Interviewer: The starting design is a 69-residue minibinder: GPPFRIRLAQPERFPDRGLLPPPVLFVAFDPELAAPDEAGRVRREFLRELDRAEARYRRAWRRFLRALQ

Its target is a CASTOR ACT domain-containing protein, possibly just one domain of it: MKLKVITNDLSVCKVSDINDIKLNSSFYFIGKTDQEISLVCDTKDVPSTTLAREDHWKGFRIEEGELDFSLIGILSKITGILAENKIGIFAISTFNTDYVLVKKENFNRALEVLEKSGYEILN

Co-folded model of the target and the binder:
Amino acid sequence: MKLKVITNDLSVCKVSDINDIKLNSSFYFIGKTDQEISLVCDTKDVPSTTLAREDHWKGFRIEEGELDFSLIGILSKITGILAENKIGIFAISTFNTDYVLVKKENFNRALEVLEKSGYEILN
Amino acid sequence: GPPFRIRLAQPERFPDRGLLPPPVLFVAFDPELAAPDEAGRVRREFLRELDRAEARYRRAWRRFLRALQ
């Protein structure tokens, strides 16, 4: 299974107004609930106002084309390996694939651990 | 804070043809927030809850795809 490195430096944010988000930027995830608006985006695209932000995330995605919805446990296997090695994660599942983020300080170690577990890392 | 949080998000509304927006699954886990003597238990609980959340996520996507037809 191949994992594609995301080159962007990413931030995880809480915003008060969806209109503050730069929707014309190239990379983001928005999660809206009755409690919050969460934003994951390139650090350079973080709105000037946020309720909270956490910078210094790096990530990768599963690069096997579109994931089959009948397959289960793919994300839990990756995150389980990282958790056993005490690497915290933030992950987002989309229609096509899963994105996995770790703090930048853990990124190289995360890739080494996953590579030793049989994943192919694409830069 | 809690060592993990799993959230199935579906945007409330988009200005389009009235279709439901697609679901998104957000997952956060920081094993360093678990006490050392509970780390294994918390990790196993997280993985169980993640598998359940992925099942809910796939059901939400199937419902969304049927609504497009």

How does the binder sit?

Designer: The predictions don't settle on a placement for it. All structures and changes in binding here are computed, not measured. Each round is compared with the working design, meaning the best so far.

Interviewer: Round one changes Asp30 to His, in a binder loop. What happens?

Designer: Predicted binding stays about the same. A negative charge goes, but neither version has a reliable placement, so there are no contacts to compare.

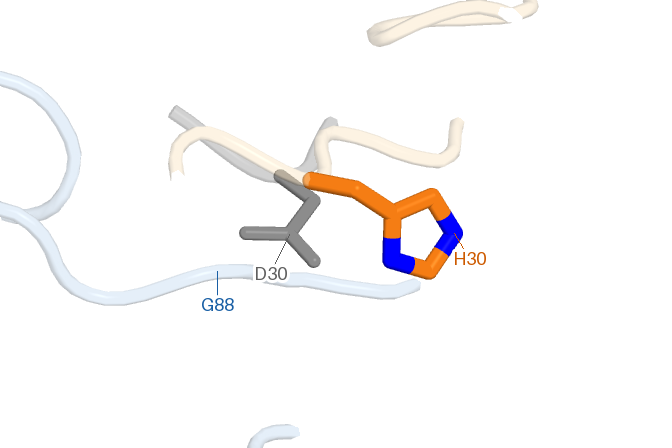
Asp30 to His near target Gly88, with the old side chain gray, the new one orange and target residues blue. Only one of the repeated predictions is pictured each time, with dashes for its possible hydrogen bonds; the text counts only contacts that most of the models share.

Interviewer: What about Phe26 to Leu in the binder's fourth strand, with Arg43 to Met in its helix?

Designer: The pair scores level with the start. Losing an aromatic ring and a positive charge leaves the binder's position unresolved.

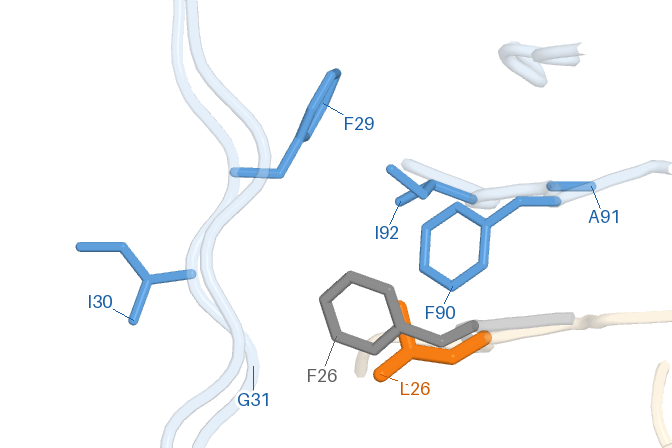
Phe26 to Leu, with target Phe29, Ile30, Gly31, Phe90, Ala91 and Ile92.

Interviewer: And Ala9 to Leu, in the first strand?

Designer: The modelled interaction is essentially unchanged. The larger hydrophobic side chain brings no definite docking arrangement.

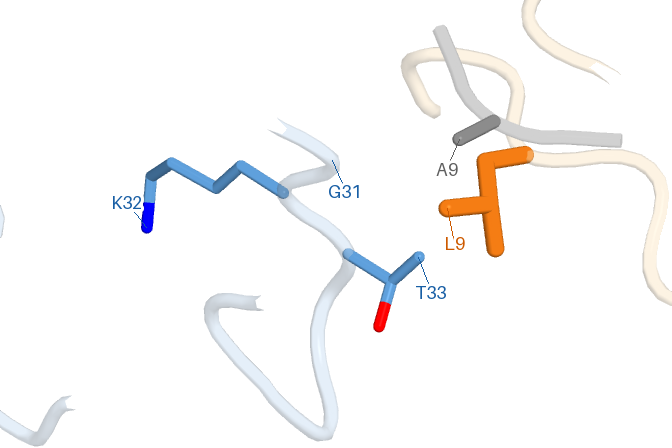
Ala9 to Leu, with target Gly31, Lys32 and Thr33.

Interviewer: Round four takes the binder's Phe29 to Tyr, in the fourth strand.

Designer: It scores about the same. The ring gains a hydroxyl, but where it would meet the target is uncertain.

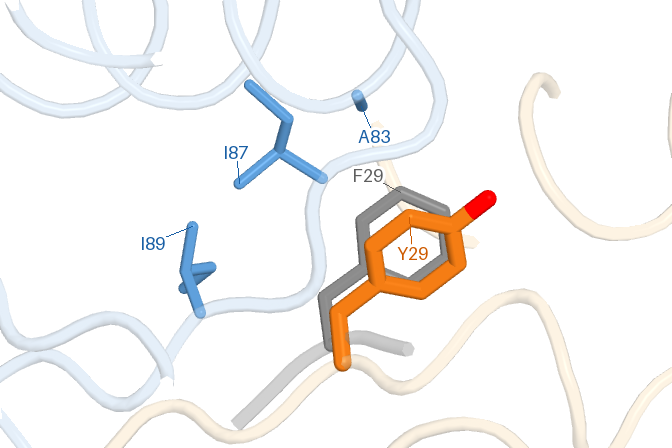
Phe29 to Tyr, with target Ala83, Ile87 and Ile89.

Interviewer: How does Arg43 to Lys fare?

Designer: Predicted binding hardly moves. The helix keeps its positive charge, the placement stays unclear, and the start remains the working design.

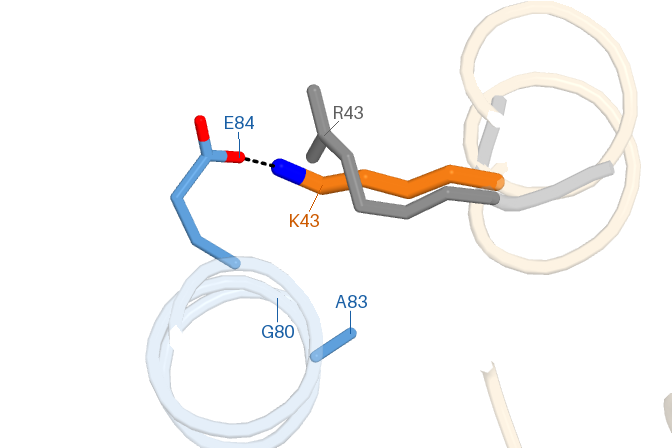
Arg43 to Lys, with target Gly80, Ala83 and Glu84.

Interviewer: Next come Arg5 to Lys in the first strand and Tyr57 to Pro in the helix.

Designer: Together they are predicted to weaken binding, and both are dropped. Proline lacks the backbone hydrogen a helix needs, so it is a plausible cause, but neither mutation is isolated and there are no dependable contacts to consult.

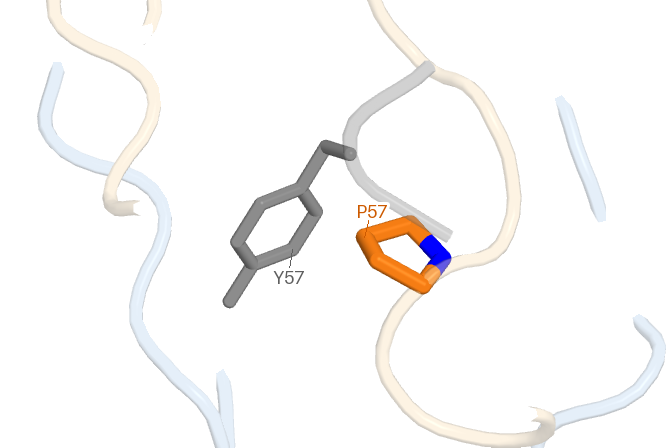
Tyr57 to Pro, with the old binder laid onto the new pose and no target residue near enough to draw.

Interviewer: And Tyr57 to His, alone?

Designer: That is predicted to strengthen binding greatly, and it enters the working design. The binder now has a well-defined placement, with His57 resting against target Ser93. Histidine is smaller than tyrosine and can donate or accept hydrogen bonds, so it may fit this polar spot better, without disrupting the helix as proline would.

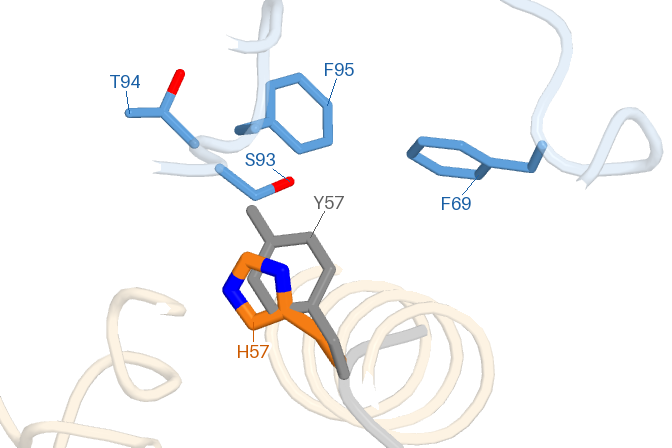
Tyr57 to His, with target Phe69, Ser93, Thr94 and Phe95.

Interviewer: Round eight combines Phe26 to Thr and Val27 to Ile, both in the fourth strand.

Designer: The modelled interaction gets much weaker, so neither is kept. Binder Phe26 lies against target Gly31, Ser38, Phe90 and Ile92, while Val27 touches target Ala91 and pairs with it backbone to backbone. With the mutations, the placement becomes uncertain again. Threonine may be too small and polar for that patch, or isoleucine may crowd the paired strands.

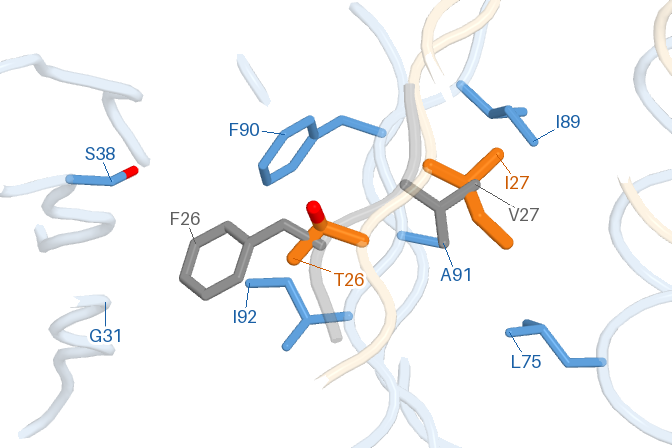
Phe26 to Thr and Val27 to Ile, with target residues including Gly31, Ser38, Phe90, Ala91 and Ile92.

Interviewer: What about Ala28 to Ser, on the same strand?

Designer: It scores above the working design and is carried forward. Alanine only grazes target Ile89 and Phe90, whereas serine sits against Phe90. The slightly larger side chain may make a closer fit, though no hydrogen bond appears for its hydroxyl.

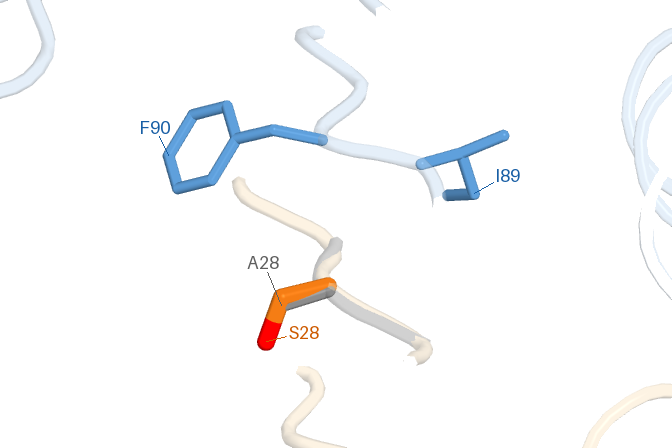
Ala28 to Ser, with target Ile89 and Phe90.

Interviewer: Round ten has Pro11 to Ala in a loop and Asp51 to Glu in the helix.

Designer: They are predicted to weaken binding sharply and are left behind. Asp51 hydrogen-bonds to target Ser76, but the longer glutamate merely brushes Ser76 and Ile72. Pro11 has no consistent contact, and alanine just reaches target Ile30. Elsewhere, binder Phe26 loses target Ser38, while binder Pro31 gains Gly88 and Glu54 gains Gly73 and a hydrogen bond to Leu75's backbone. The cost could come from the lost Ser76 bond or from a floppier loop.

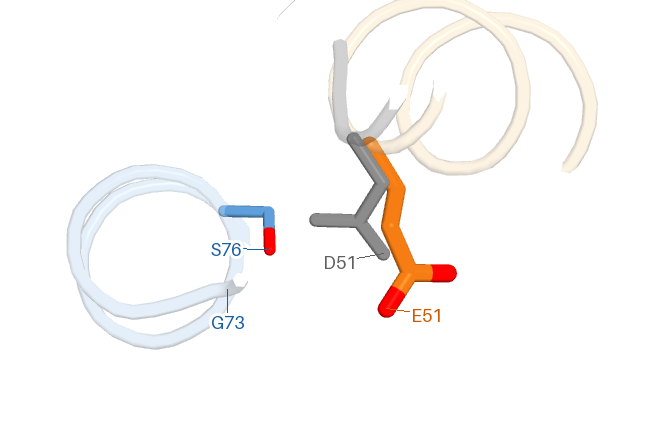
Asp51 to Glu, with target Gly73 and Ser76.

Interviewer: And Pro21 to Leu in the third strand, with Glu54 to Gln in the helix?

Designer: The modelled interaction gets much stronger, and both join the working design. Pro21 makes no lasting contact, while leucine meets target Ile30. Glu54 puts a negative charge beside target Asp98, whereas neutral glutamine hydrogen-bonds to both Asp98 and Ser93. Binder Phe14 also gains target Ile18, and Arg17 bonds to target Asn19 and the Ile18 backbone. Added hydrophobic contact and relief of repulsion could both help, but their shares can't be separated.

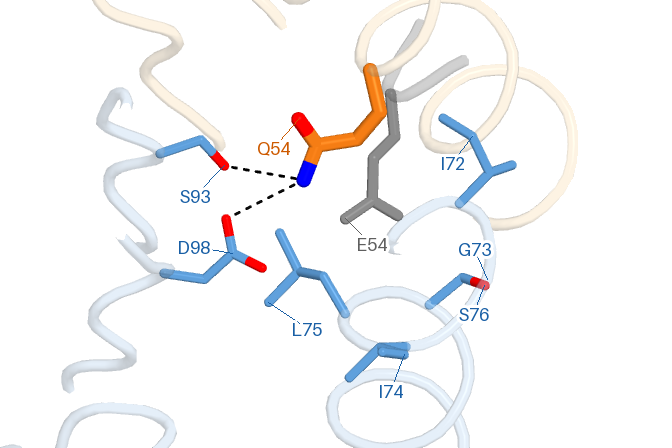
Glu54 to Gln, with target residues including Gly73, Leu75, Ser93 and Asp98.

Interviewer: Round twelve changes Glu12 to Tyr, in the second strand, and Ser28 to Ala.

Designer: Predicted binding is about the same, so the working design stands. Tyrosine keeps glutamate's contact with target Lys32 but not its salt bridge. Binder Phe14 gains target Ile37, and Arg17 loses target Leu23 and its bond to the Ile18 backbone. Alanine now reaches target Phe90 as serine does, so serine's earlier advantage may depend on the surrounding sequence.

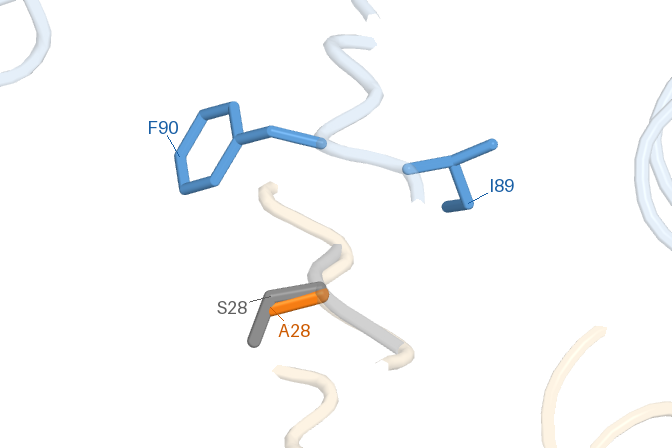
Ser28 to Ala, with target Ile89 and Phe90.

Interviewer: What follows from Leu21 to Lys with Phe29 to Tyr?

Designer: That variant scores far below the working design and is set aside. Leucine's contact with target Ile30 gives way to a positive charge near target Lys32. Binder Glu12 stops packing against Lys32, and Arg17 loses hydrogen bonds to target Ile18 and Asn19, although Gln54 gains target Leu75. Tyrosine retains phenylalanine's contacts with target Ala83 and Ile89, including the backbone bond to Ile89. That points toward lysine without isolating it.

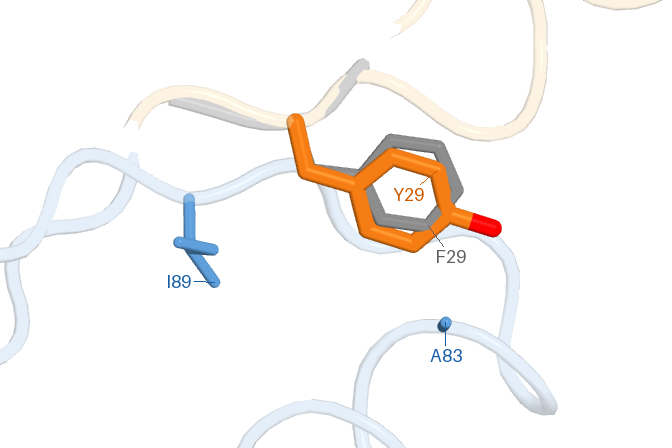
Phe29 to Tyr, with target Ala83 and Ile89.

Interviewer: And Glu12 to Tyr by itself?

Designer: It scores level and isn't adopted. Again the salt bridge to target Lys32 goes while the packing stays. Binder Phe14 and Arg17 shift as in round twelve, and Pro31 gains target Ala83. The bridge seems replaceable, and the two matching outcomes suggest that serine and alanine now serve about equally at position 28.

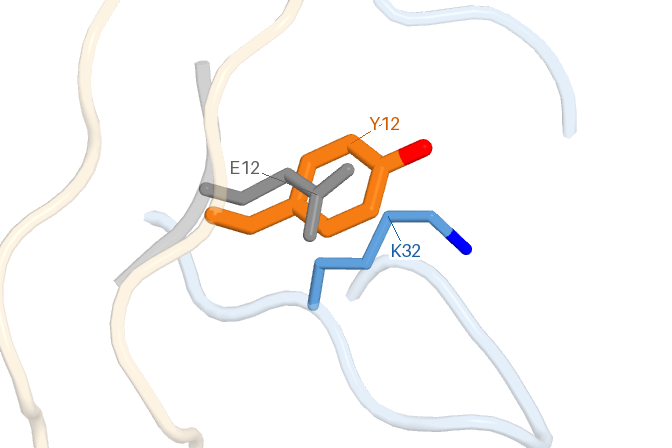
Glu12 to Tyr, with target Lys32.

Interviewer: What does Phe29 to Tyr do alone in this design?

Designer: The modelled interaction holds steady, and phenylalanine stays. Both residues make the same contacts with target Ala83 and Ile89, though with tyrosine, binder Pro31 loses target Gly88 and Phe46 loses target Thr79. This makes Leu21 to Lys the likely cause of the drop in round thirteen, presumably through lost hydrophobic contact and charge repulsion.

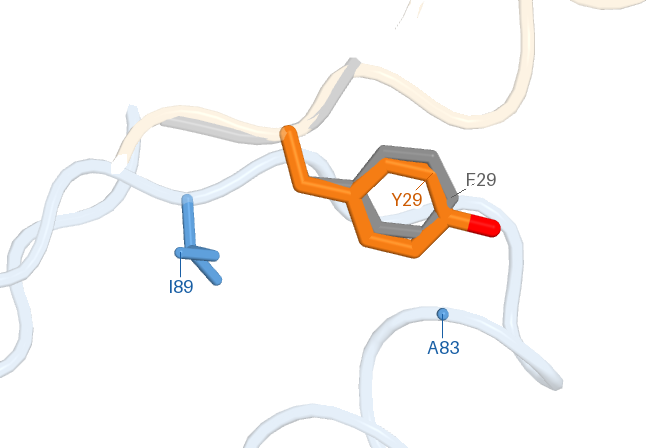
Phe29 to Tyr, beside target Ala83 and Ile89.

Interviewer: Round sixteen is Arg7 to Ser, in the first strand.

Designer: Predicted binding is much the same, so arginine remains. It forms a salt bridge with target Glu36 and a hydrogen bond to Ser38, while serine only skims Thr33. Meanwhile binder Arg58 gains a bond to the backbone of target Leu71, and Trp61 meets target Phe69. Those gains might compensate, but the contacts don't clearly explain the tolerance.

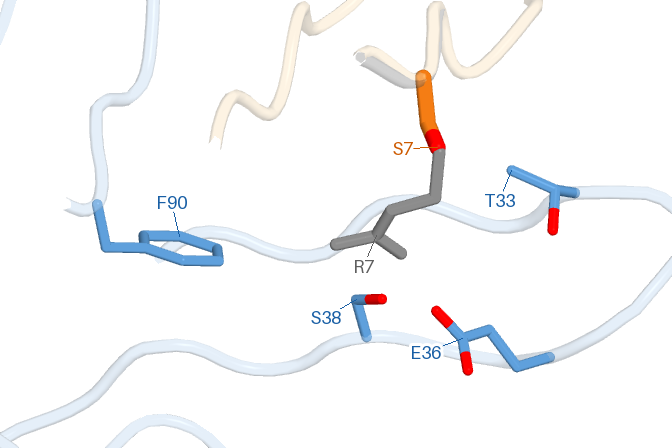
Arg7 to Ser, with target Thr33, Glu36, Ser38 and Phe90.

Interviewer: And Phe26 to Leu on its own?

Designer: It scores alongside the working design, which is unchanged. Phenylalanine covers target Phe29, Ile30, Gly31, Ser38, Phe90 and Ile92, and leucine keeps only Phe90 and Ile92. Binder Arg7 loses its bond to target Ser38, while Arg58 gains one to the Leu71 backbone. Hydrophobic cover of Phe90 and Ile92 may be what matters, something threonine would supply poorly.

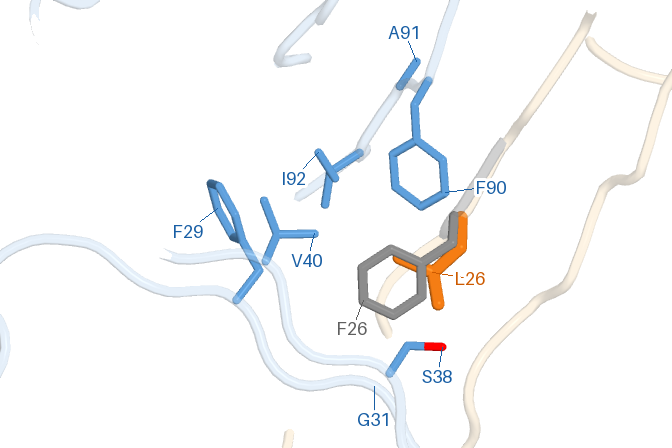
Phe26 to Leu, with target residues including Phe29, Gly31, Ser38, Phe90 and Ile92.

Interviewer: Which design comes out best overall?

Designer: The one from round eleven, carrying Pro21 to Leu, Ala28 to Ser, Glu54 to Gln and Tyr57 to His. It is predicted to bind far more strongly than the start, with a confidently modelled interface.

Its sequence is: GPPFRIRLAQPERFPDRGLLLPPVLFVSFDPELAAPDEAGRVRREFLRELDRAQARHRRAWRRFLRALQ

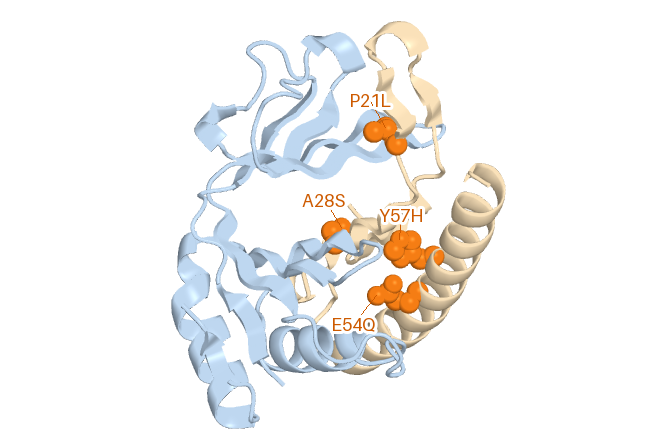
The whole complex, with the target pale blue, the binder pale orange and side chains that differ from the start as orange spheres.

Interviewer: So what does this target want from a binder?

Designer: The predictions favor a strand that pairs with the target's own, joining the backbones of binder Leu25, Val27 and Phe29 to target Ser93, Ala91 and Ile89. They favor a sizeable hydrophobic side chain at binder position 26, phenylalanine or leucine, and a small one at 28. Either phenylalanine or tyrosine serves at 29, and leucine at 21 suits target Ile30.

Along the helix they favor well-fitted polar groups: His57 at target Ser93 and Thr94, neutral Gln54 at Ser93 and Asp98, and short Asp51 at Ser76. Of these, only His57 has its effect isolated. The helix also lays Leu47 and Leu50 against the target helix around Ser76, and Trp61 and Leu65 against target Phe95, though no round varies them. The salt bridges from binder Arg7 and Glu12 each look dispensable.

The likely things to avoid are a positive charge at position 21 near target Lys32, a negative one at 54 near target Asp98, and tyrosine or proline at 57. The predictions also disfavor Thr26 with Ile27, and Ala11 with Glu51, without showing which member of either pair is responsible.